# Fitting a minibinder to a CarD family regulator

How does a small protein meet a surface that mixes backbone hydrogen-bonding groups, greasy side chains and positive charges? Each calls for a different partner, and all lie close together. That is the problem posed by this site on a CarD family transcriptional regulator from Clostridia.

Target sequence: MFKQGDRISYPMHGAGYIETIEEKCFLNQKKSYYVLKFLEGNIRVNVPVEGAEKAGLRRIISRDEYNRVMETFKDFSDVDESSNWNRRNRENLEKMKSGNVFELAAVIKSLLKRETSKNLSSSDKKMLGTSMQILVSELALASNKKDEEVKKIITQML

Starting minibinder, 66 residues: MSERVRRAIERLERAYAEALPGKVPVHLEFDVEDDAGLVAAIRKEARRPLLFDITDEEIRRAFLGD

Predicted starting complex, target first:
């Protein structure tokens, strides 16, 4: 159960907060909604209170979890470079949808390592940009750092 | 808000439900003051990589009159 002001993460959107909890009527059904607002963008997402966790809504990670995610960026030897593009793209998209910060970090590591030796496709560049922005927004909030600082730390580890 | 804009928002909401975990219906509200800004915000959201791959052509048609 979440409260107004809770700092949260929502799949594919990154870090945000619960702006309000309101009863709203959509399609002639009155339900309670978490009104989510994100650190970037001009969008509010209304998620039903009933089923919010099923939808992937969660609190932002702890400082300990931040440290563990950052530690995974110190070692790129675990990146699998043998898969074809279609398989990699499908697997990366599923990882991004999971809302799991370690899986999102794995997507970023895979794309960053590939970028050092090859030109990324237009699709890969968009995926890298999006996944980096999503992860960095949460990491920055969890560590009380600016987005730019966290992104610099990650890119310097390559 | 015009009927075309309403249909574009409803299409985005269906794409969210289809693409994101749990298939939970969500409703989108855009934080913009004028119609041009609203159209731009909807187009930006429709081009998000997840939605781009799934719904791009349908959003374009609803929105651009294709």
């Amino acid at each position: 159960m979440f409260k107004q002001g809770d700092r949260i993460s929502y799949p594919m959107h990154g870090a945000g907060y619960i702006e309000t909890i309101e009863e709203k009527c959509f399609l002639n059904q009155k339900k309670s909604y978490y009104v989510l607002k994100f650190l970037e963008g001009n969008i509010r997402v209304n998620v039903p209170v009933e089923g919010a966790e099923k939808a992937g809504l969660r609190r932002i990670i702890s400082r300990d979890e931040y440290n563990r995610v950052m530690e995974t960026f110190k070692d790129f030897s675990d990146v699998d470079e043998s898969s074809n593009w279609n398989r990699r793209n499908r697997e990366n998209l599923e990882k991004m949808k999971s809302g799991n910060v370690f899986e999102l970090a794995a997507v970023i590591k895979s794309l960053l390592k590939r970028e050092t030796s090859k030109n990324l496709s237009s699709s890969d560049k968009k995926m890298l940009g999006t996944s980096m922005q999503i992860l960095v927004s949460e990491l920055a909030l969890a560590s009380n750092k600016k987005d730019e600082e966290v992104k610099k730390i990650i890119t310097q580890m390559l | 808000m015009s009927e075309r804009v309403r249909r574009a928002i409803e299409r985005l909401e269906r794409a969210y439900a289809e693409a994101l975990p749990g298939k939970v219906p969500v409703h989108l509200e855009f934080d913009v003051e004028d119609d041009a800004g609203l159209v731009a915000a909807i187009r930006k959201e429709a081009r998000r990589p997840l939605l781009f791959d799934i719904t791009d052509e349908e959003i374009r048609r609803a929105f651009l009159g294709d």

Every structure and outcome here is computed, with no experiment behind it. Each mutant is made from the best design so far, called the baseline, and compared with it. Target residues are always marked as such, and all others belong to the binder.

## The paired strand and its surroundings

At the start, H27, E29 and D31 form backbone hydrogen bonds with target N46, R44 and N42, respectively.

Problem: Would A19Y with V24D strengthen the binder's grip on the target?

Solution: No, the predicted grip is far weaker. Position 19, in the first helix, only grazes target K97 either way. Loop residue V24 rests against target P48, K54 and A55, whereas D24 keeps only the proline, and V26 loses target V45. A charge in this packed spot is the likelier cause, though neither substitution is tested alone.

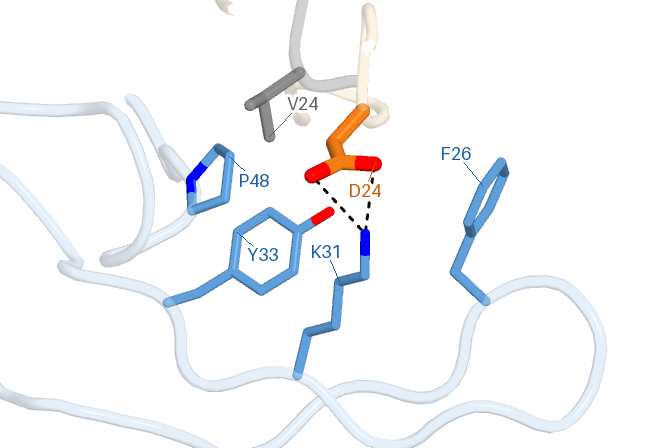
V24D near target F26, Y33 and P48, with the old binder laid onto the new pose, the old side chain gray, the new one orange and target residues blue. Here and below, any dashes link polar atoms that lie close in one sampled model; a bond that most other predictions lack is treated as absent in the text.

Problem: How would E29V with D31N change engagement with the target?

Solution: The pair weakens predicted engagement. Both positions keep their backbone pairing, but V29 gives up a salt bridge to target K24 and a hydrogen bond to target N46. N31 trades a salt bridge to target R44 for a hydrogen bond. Acids probably suit these basic neighbors better.

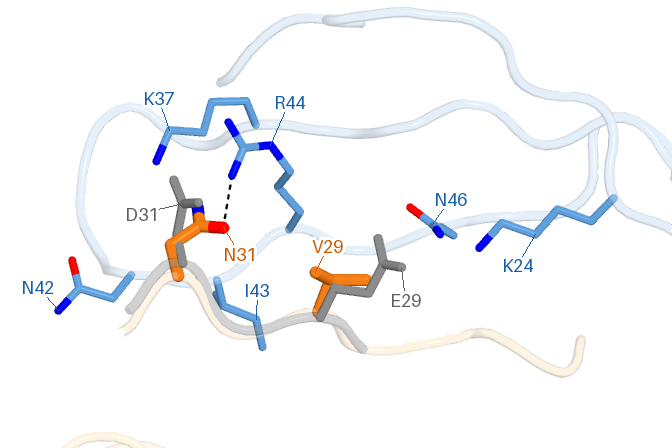
E29V and D31N with target K24, N42, R44 and N46.

Problem: Is the binder worse than the baseline after F30T?

Solution: Yes, it is predicted to bind far worse. F30 lies against target I43. T30 keeps that contact and hydrogen-bonds to the backbone of target N42, but the pose shifts and D31 loses its backbone pairing. The large ring may hold the strand in place.

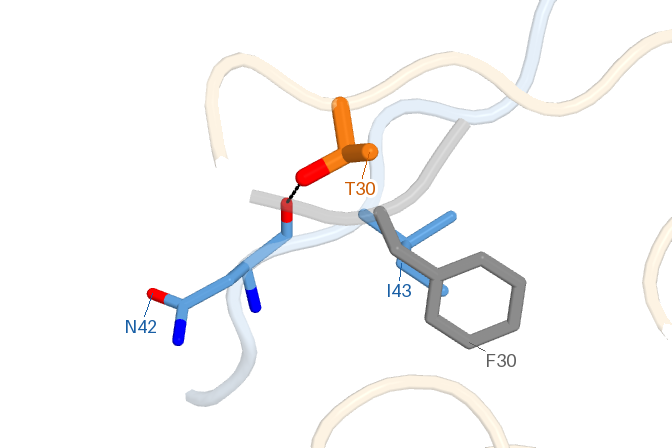
F30T beside target N42 and I43.

Problem: V26E with F30L: good idea or bad idea for binding?

Solution: Bad idea; predicted binding drops sharply. In the baseline, V26 nestles against target V45 and V47, and F30 against target I43. The mutant has no reliable placement, so its contacts are unknown. Burying glutamate among valines is plausibly costly, and losing the ring may add to that.

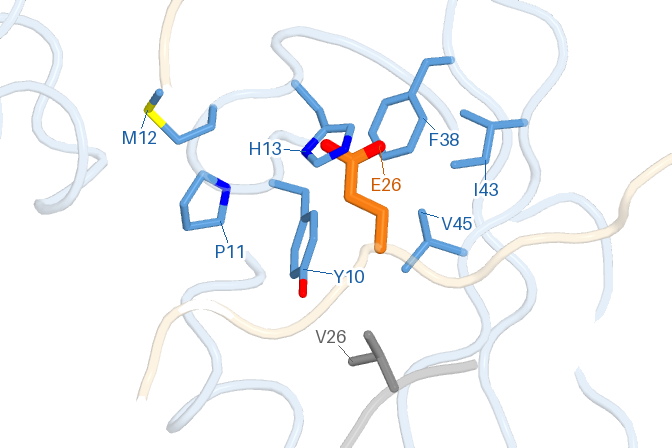
V26E laid onto the earlier pose, near target Y10, M12, I43 and V45.

## The helices and loops alongside the strand

Problem: Would A41E with R60E tighten the grip?

Solution: Yes, predicted binding strengthens, and this mutant becomes the baseline. A41, in the second helix, has no lasting contact, while the longer, polar E41 touches and hydrogen-bonds to target N42. Position 60 has no steady partner either way. The new bond may explain the gain, but the two substitutions are not separated.

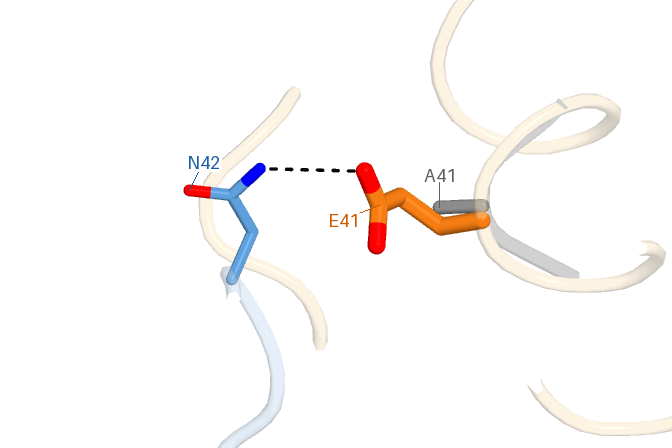
A41E beside target N42.

Problem: How would F30H with L50F alter engagement?

Solution: Modelled engagement weakens greatly. In the baseline, L50 sits in a largely nonpolar patch of target L93, M96, M127 and T130. F50 finds no stable contact, perhaps because its rigid ring fits poorly. The more polar H30 only skims target N42 and I43, so either substitution could be responsible.

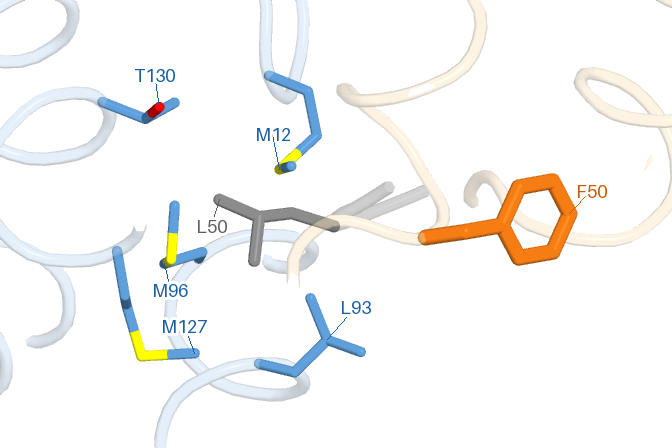
L50F with target M12, L93, M96, M127 and T130.

Problem: Does V24Y with F30L make a worse binder than the baseline?

Solution: Yes, a far worse one by prediction. L30 still meets target I43, but Y24 leaves target P48, K54 and A55 and merely brushes target Y10. Tyrosine may be too bulky for valine's place, although F30L could contribute.

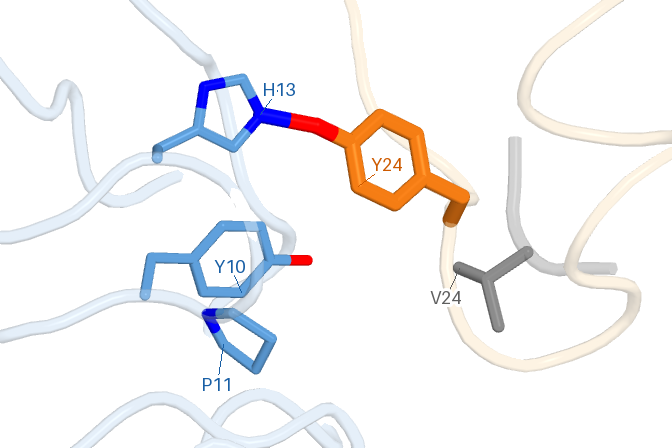
V24Y near target Y10, P11 and H13, with the old binder laid onto the new pose.

Problem: E29Y plus P49S: a good or bad idea?

Solution: Neither, really. Predicted binding holds steady, and the baseline stays. Y29 loses the salt bridge to target K24 but keeps its backbone pairing and leans on target N46, which may compensate. Position 49 moves from target K126 to faint contact with target M12 and H13.

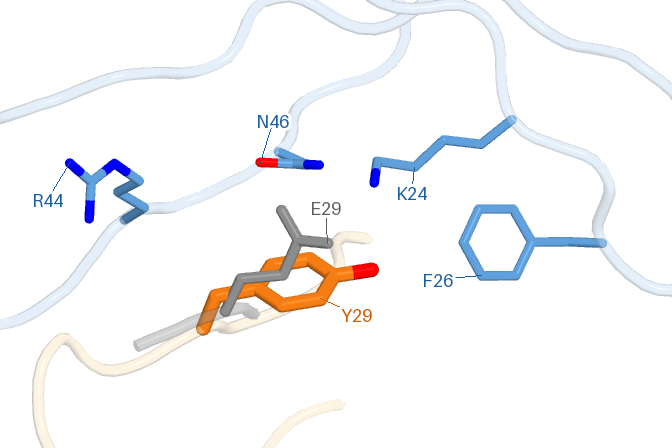
E29Y with target K24, F26, R44 and N46.

Problem: Would Y16T strengthen the grip?

Solution: No, computed binding stays roughly where it was, and Y16 is retained. Tyrosine lies against target Y10 and H13 and hydrogen-bonds to the latter, while threonine hardly reaches target Y10. New contacts elsewhere, including E45 with target H13, may offset the loss.

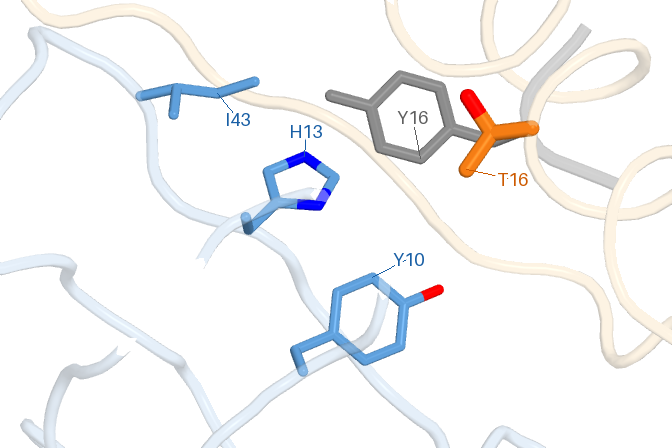
Y16T near target Y10, H13 and I43.

Problem: What would L28D with R48T do to engagement?

Solution: Predicted engagement falls steeply, and no dependable pose emerges. L28 normally covers target I43 and V45, while R48 meets target H13 and bonds to the backbone of target M12. Aspartate on the strand's greasy face is the likelier problem, though it is not isolated.

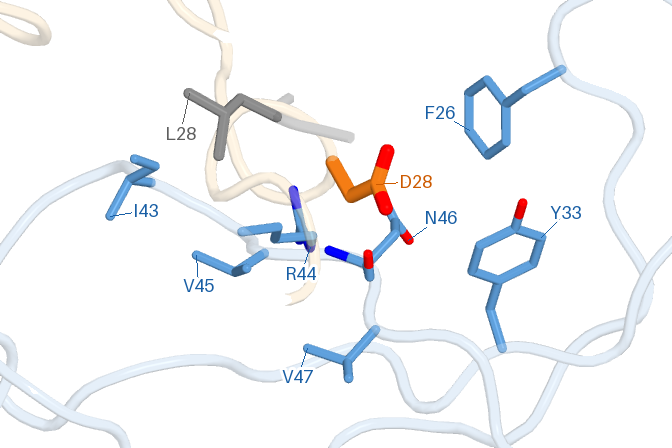
L28D laid onto the earlier pose, beside target I43, R44, V45 and N46.

Problem: Is the binder worse after G22A with E45G?

Solution: Yes, it is expected to bind worse. Position 22 stays at the fringe near target K54, while G45 all but loses the contact E45 makes with target I43. The pose shifts, and V26 parts from target V47. Glycine may also loosen the second helix, though A22 could share the blame.

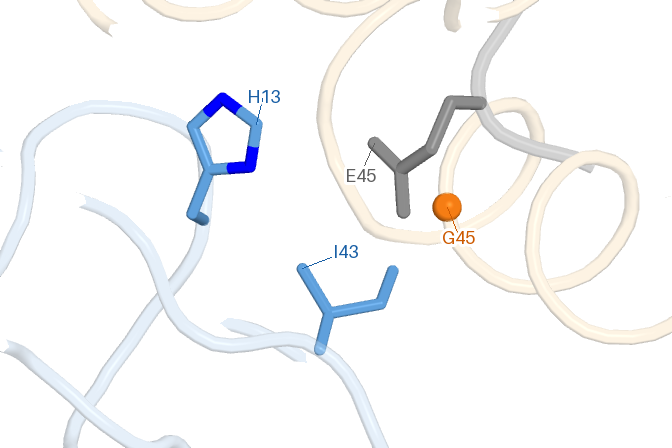
E45G near target H13 and I43.

Problem: How about L20W with L28E: good or bad for binding?

Solution: Bad; predicted binding drops a long way, leaving no trustworthy pose. In the baseline, L20 touches target Y10, and L28 touches target I43 and V45. Tryptophan may crowd its site, but the parallel with L28D suggests that position 28 tolerates acids poorly.

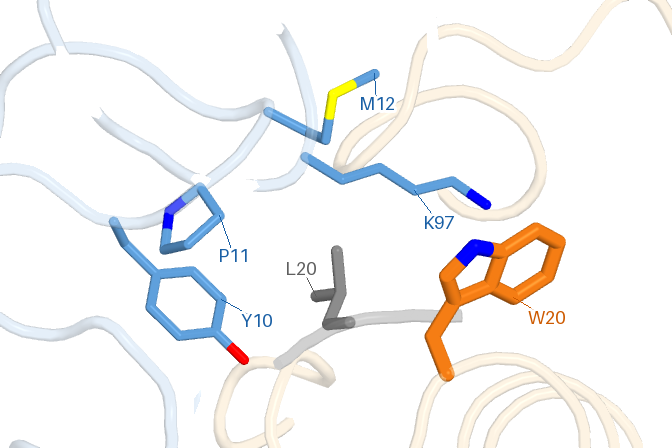
L20W laid onto the earlier pose, near target Y10, P11, M12 and K97.

## The loop after the second helix, and the strand's acidic end

Problem: Would D31E with P49A give a firmer grip?

Solution: No, predicted binding is about level, and neither substitution is kept. E31 preserves the salt bridges to target K37 and R44 and the backbone bond to target N42, suggesting that either acid serves. A49 lets go of target K126, while F52 gains contacts with target M12, M96 and T130.

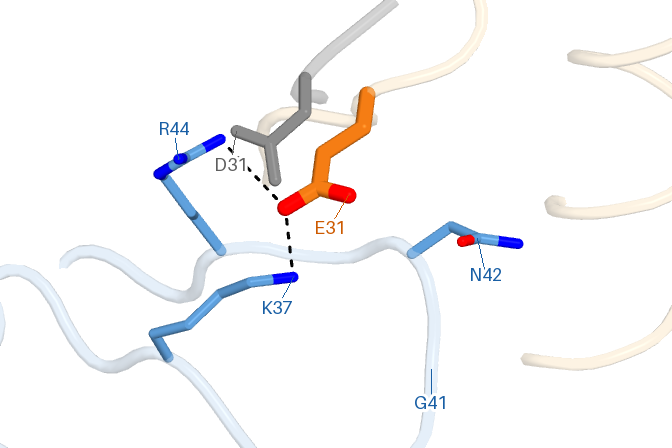
D31E with target K37, G41, N42 and R44.

Problem: How would V39I with I54G change engagement?

Solution: The pair strengthens predicted engagement, and both join the baseline. Neither position touches the target steadily before or after, so direct contacts do not explain the gain. Elsewhere, L20 replaces P21 against target P11, and L50 exchanges target M127 for target K97.

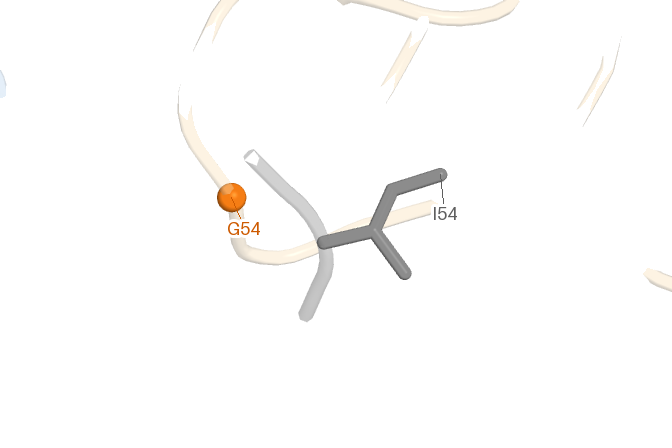
I54G, with no target residue close enough to be drawn.

Problem: Does R48N leave the binder worse than the baseline?

Solution: No, it is predicted to bind better, and N48 is carried forward. It keeps arginine's hydrogen bond to the backbone of target M12 but sheds the other contacts with target M12 and H13. The backbone of G54 takes over from that of R47 in bonding to target K126. A shorter, neutral side chain may let the loop settle more comfortably.

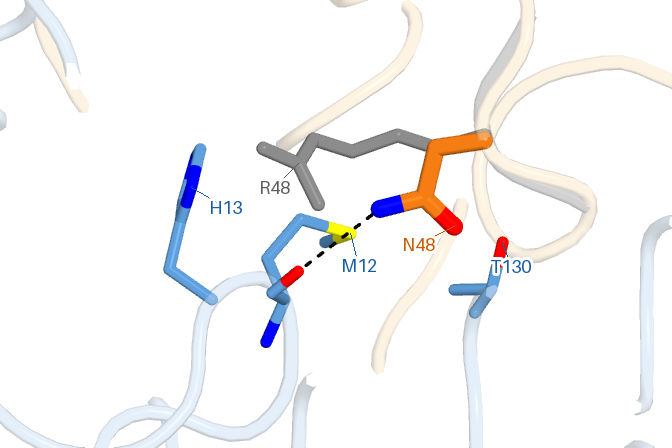
R48N with target M12, H13 and T130.

Problem: E29L with L50R: good idea or bad?

Solution: Bad idea; expected binding falls heavily. L29 keeps its backbone pairing but loses the bonds to target K24 and N46. L50 lies against target M12, M96 and K97, whereas R50 has no settled partner. A positive charge probably sits badly between methionines and a lysine, though both substitutions may matter.

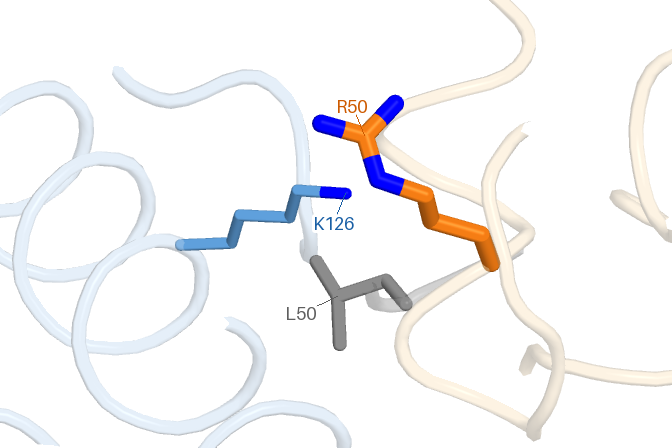
L50R near target K126, with the old binder laid onto the new pose.

Problem: Would D31M with L50A strengthen the hold on the target?

Solution: No, the modelled hold is much weaker. M31 loses the salt bridges to target K37 and R44 along with its backbone pairing, and only grazes target N89. A50 loses leucine's contacts, probably because it is too short. The two losses cannot be weighed separately.

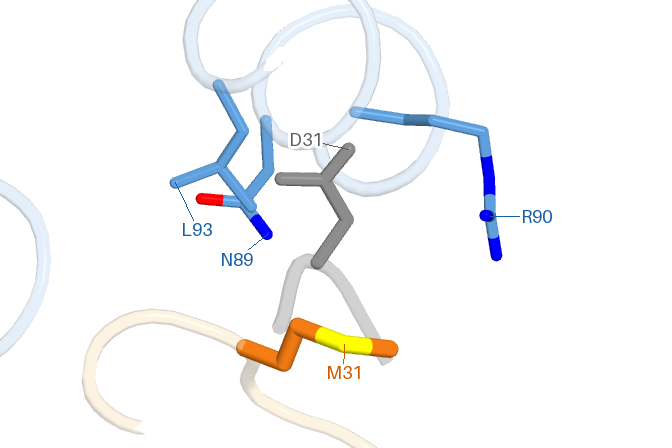
D31M near target N89, R90 and L93, with the old binder laid onto the new pose.

## The whole interface

The best design carries V39I, A41E, R48N, I54G and R60E. It is predicted to bind far better than the start, with a confidently modelled interface.

Final sequence: MSERVRRAIERLERAYAEALPGKVPVHLEFDVEDDAGLIAEIRKEARNPLLFDGTDEEIERAFLGD

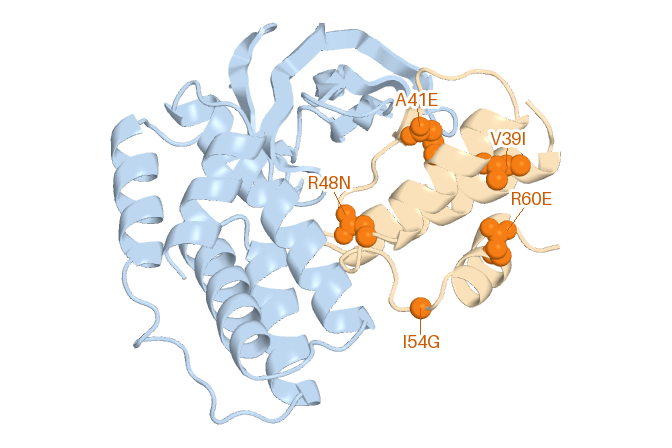
The final complex, with the target pale blue, the binder pale orange and side chains that differ from the start as orange spheres.

The predictions favor a strand paired with target N42, R44 and N46 and backed by nonpolar side chains: compact valines at 24 and 26, leucine at 28 and phenylalanine at 30. They also favor leucine at 50, against target M12 and M96. Of these, only F30 is tested alone.

Around that core, they favor an acid at 31 facing target K37 and R44, glutamate at 41 reaching target N42, and asparagine over arginine at 48. Glutamate suits positions 29 and 45, although tyrosine appears tolerable at 29, and positions 16 and 49 allow smaller residues. The changes to avoid, by these predictions, are charges at 24, 26, 28 or 50, rings at 24 or 50, alanine at 50, and smaller or more polar replacements for F30.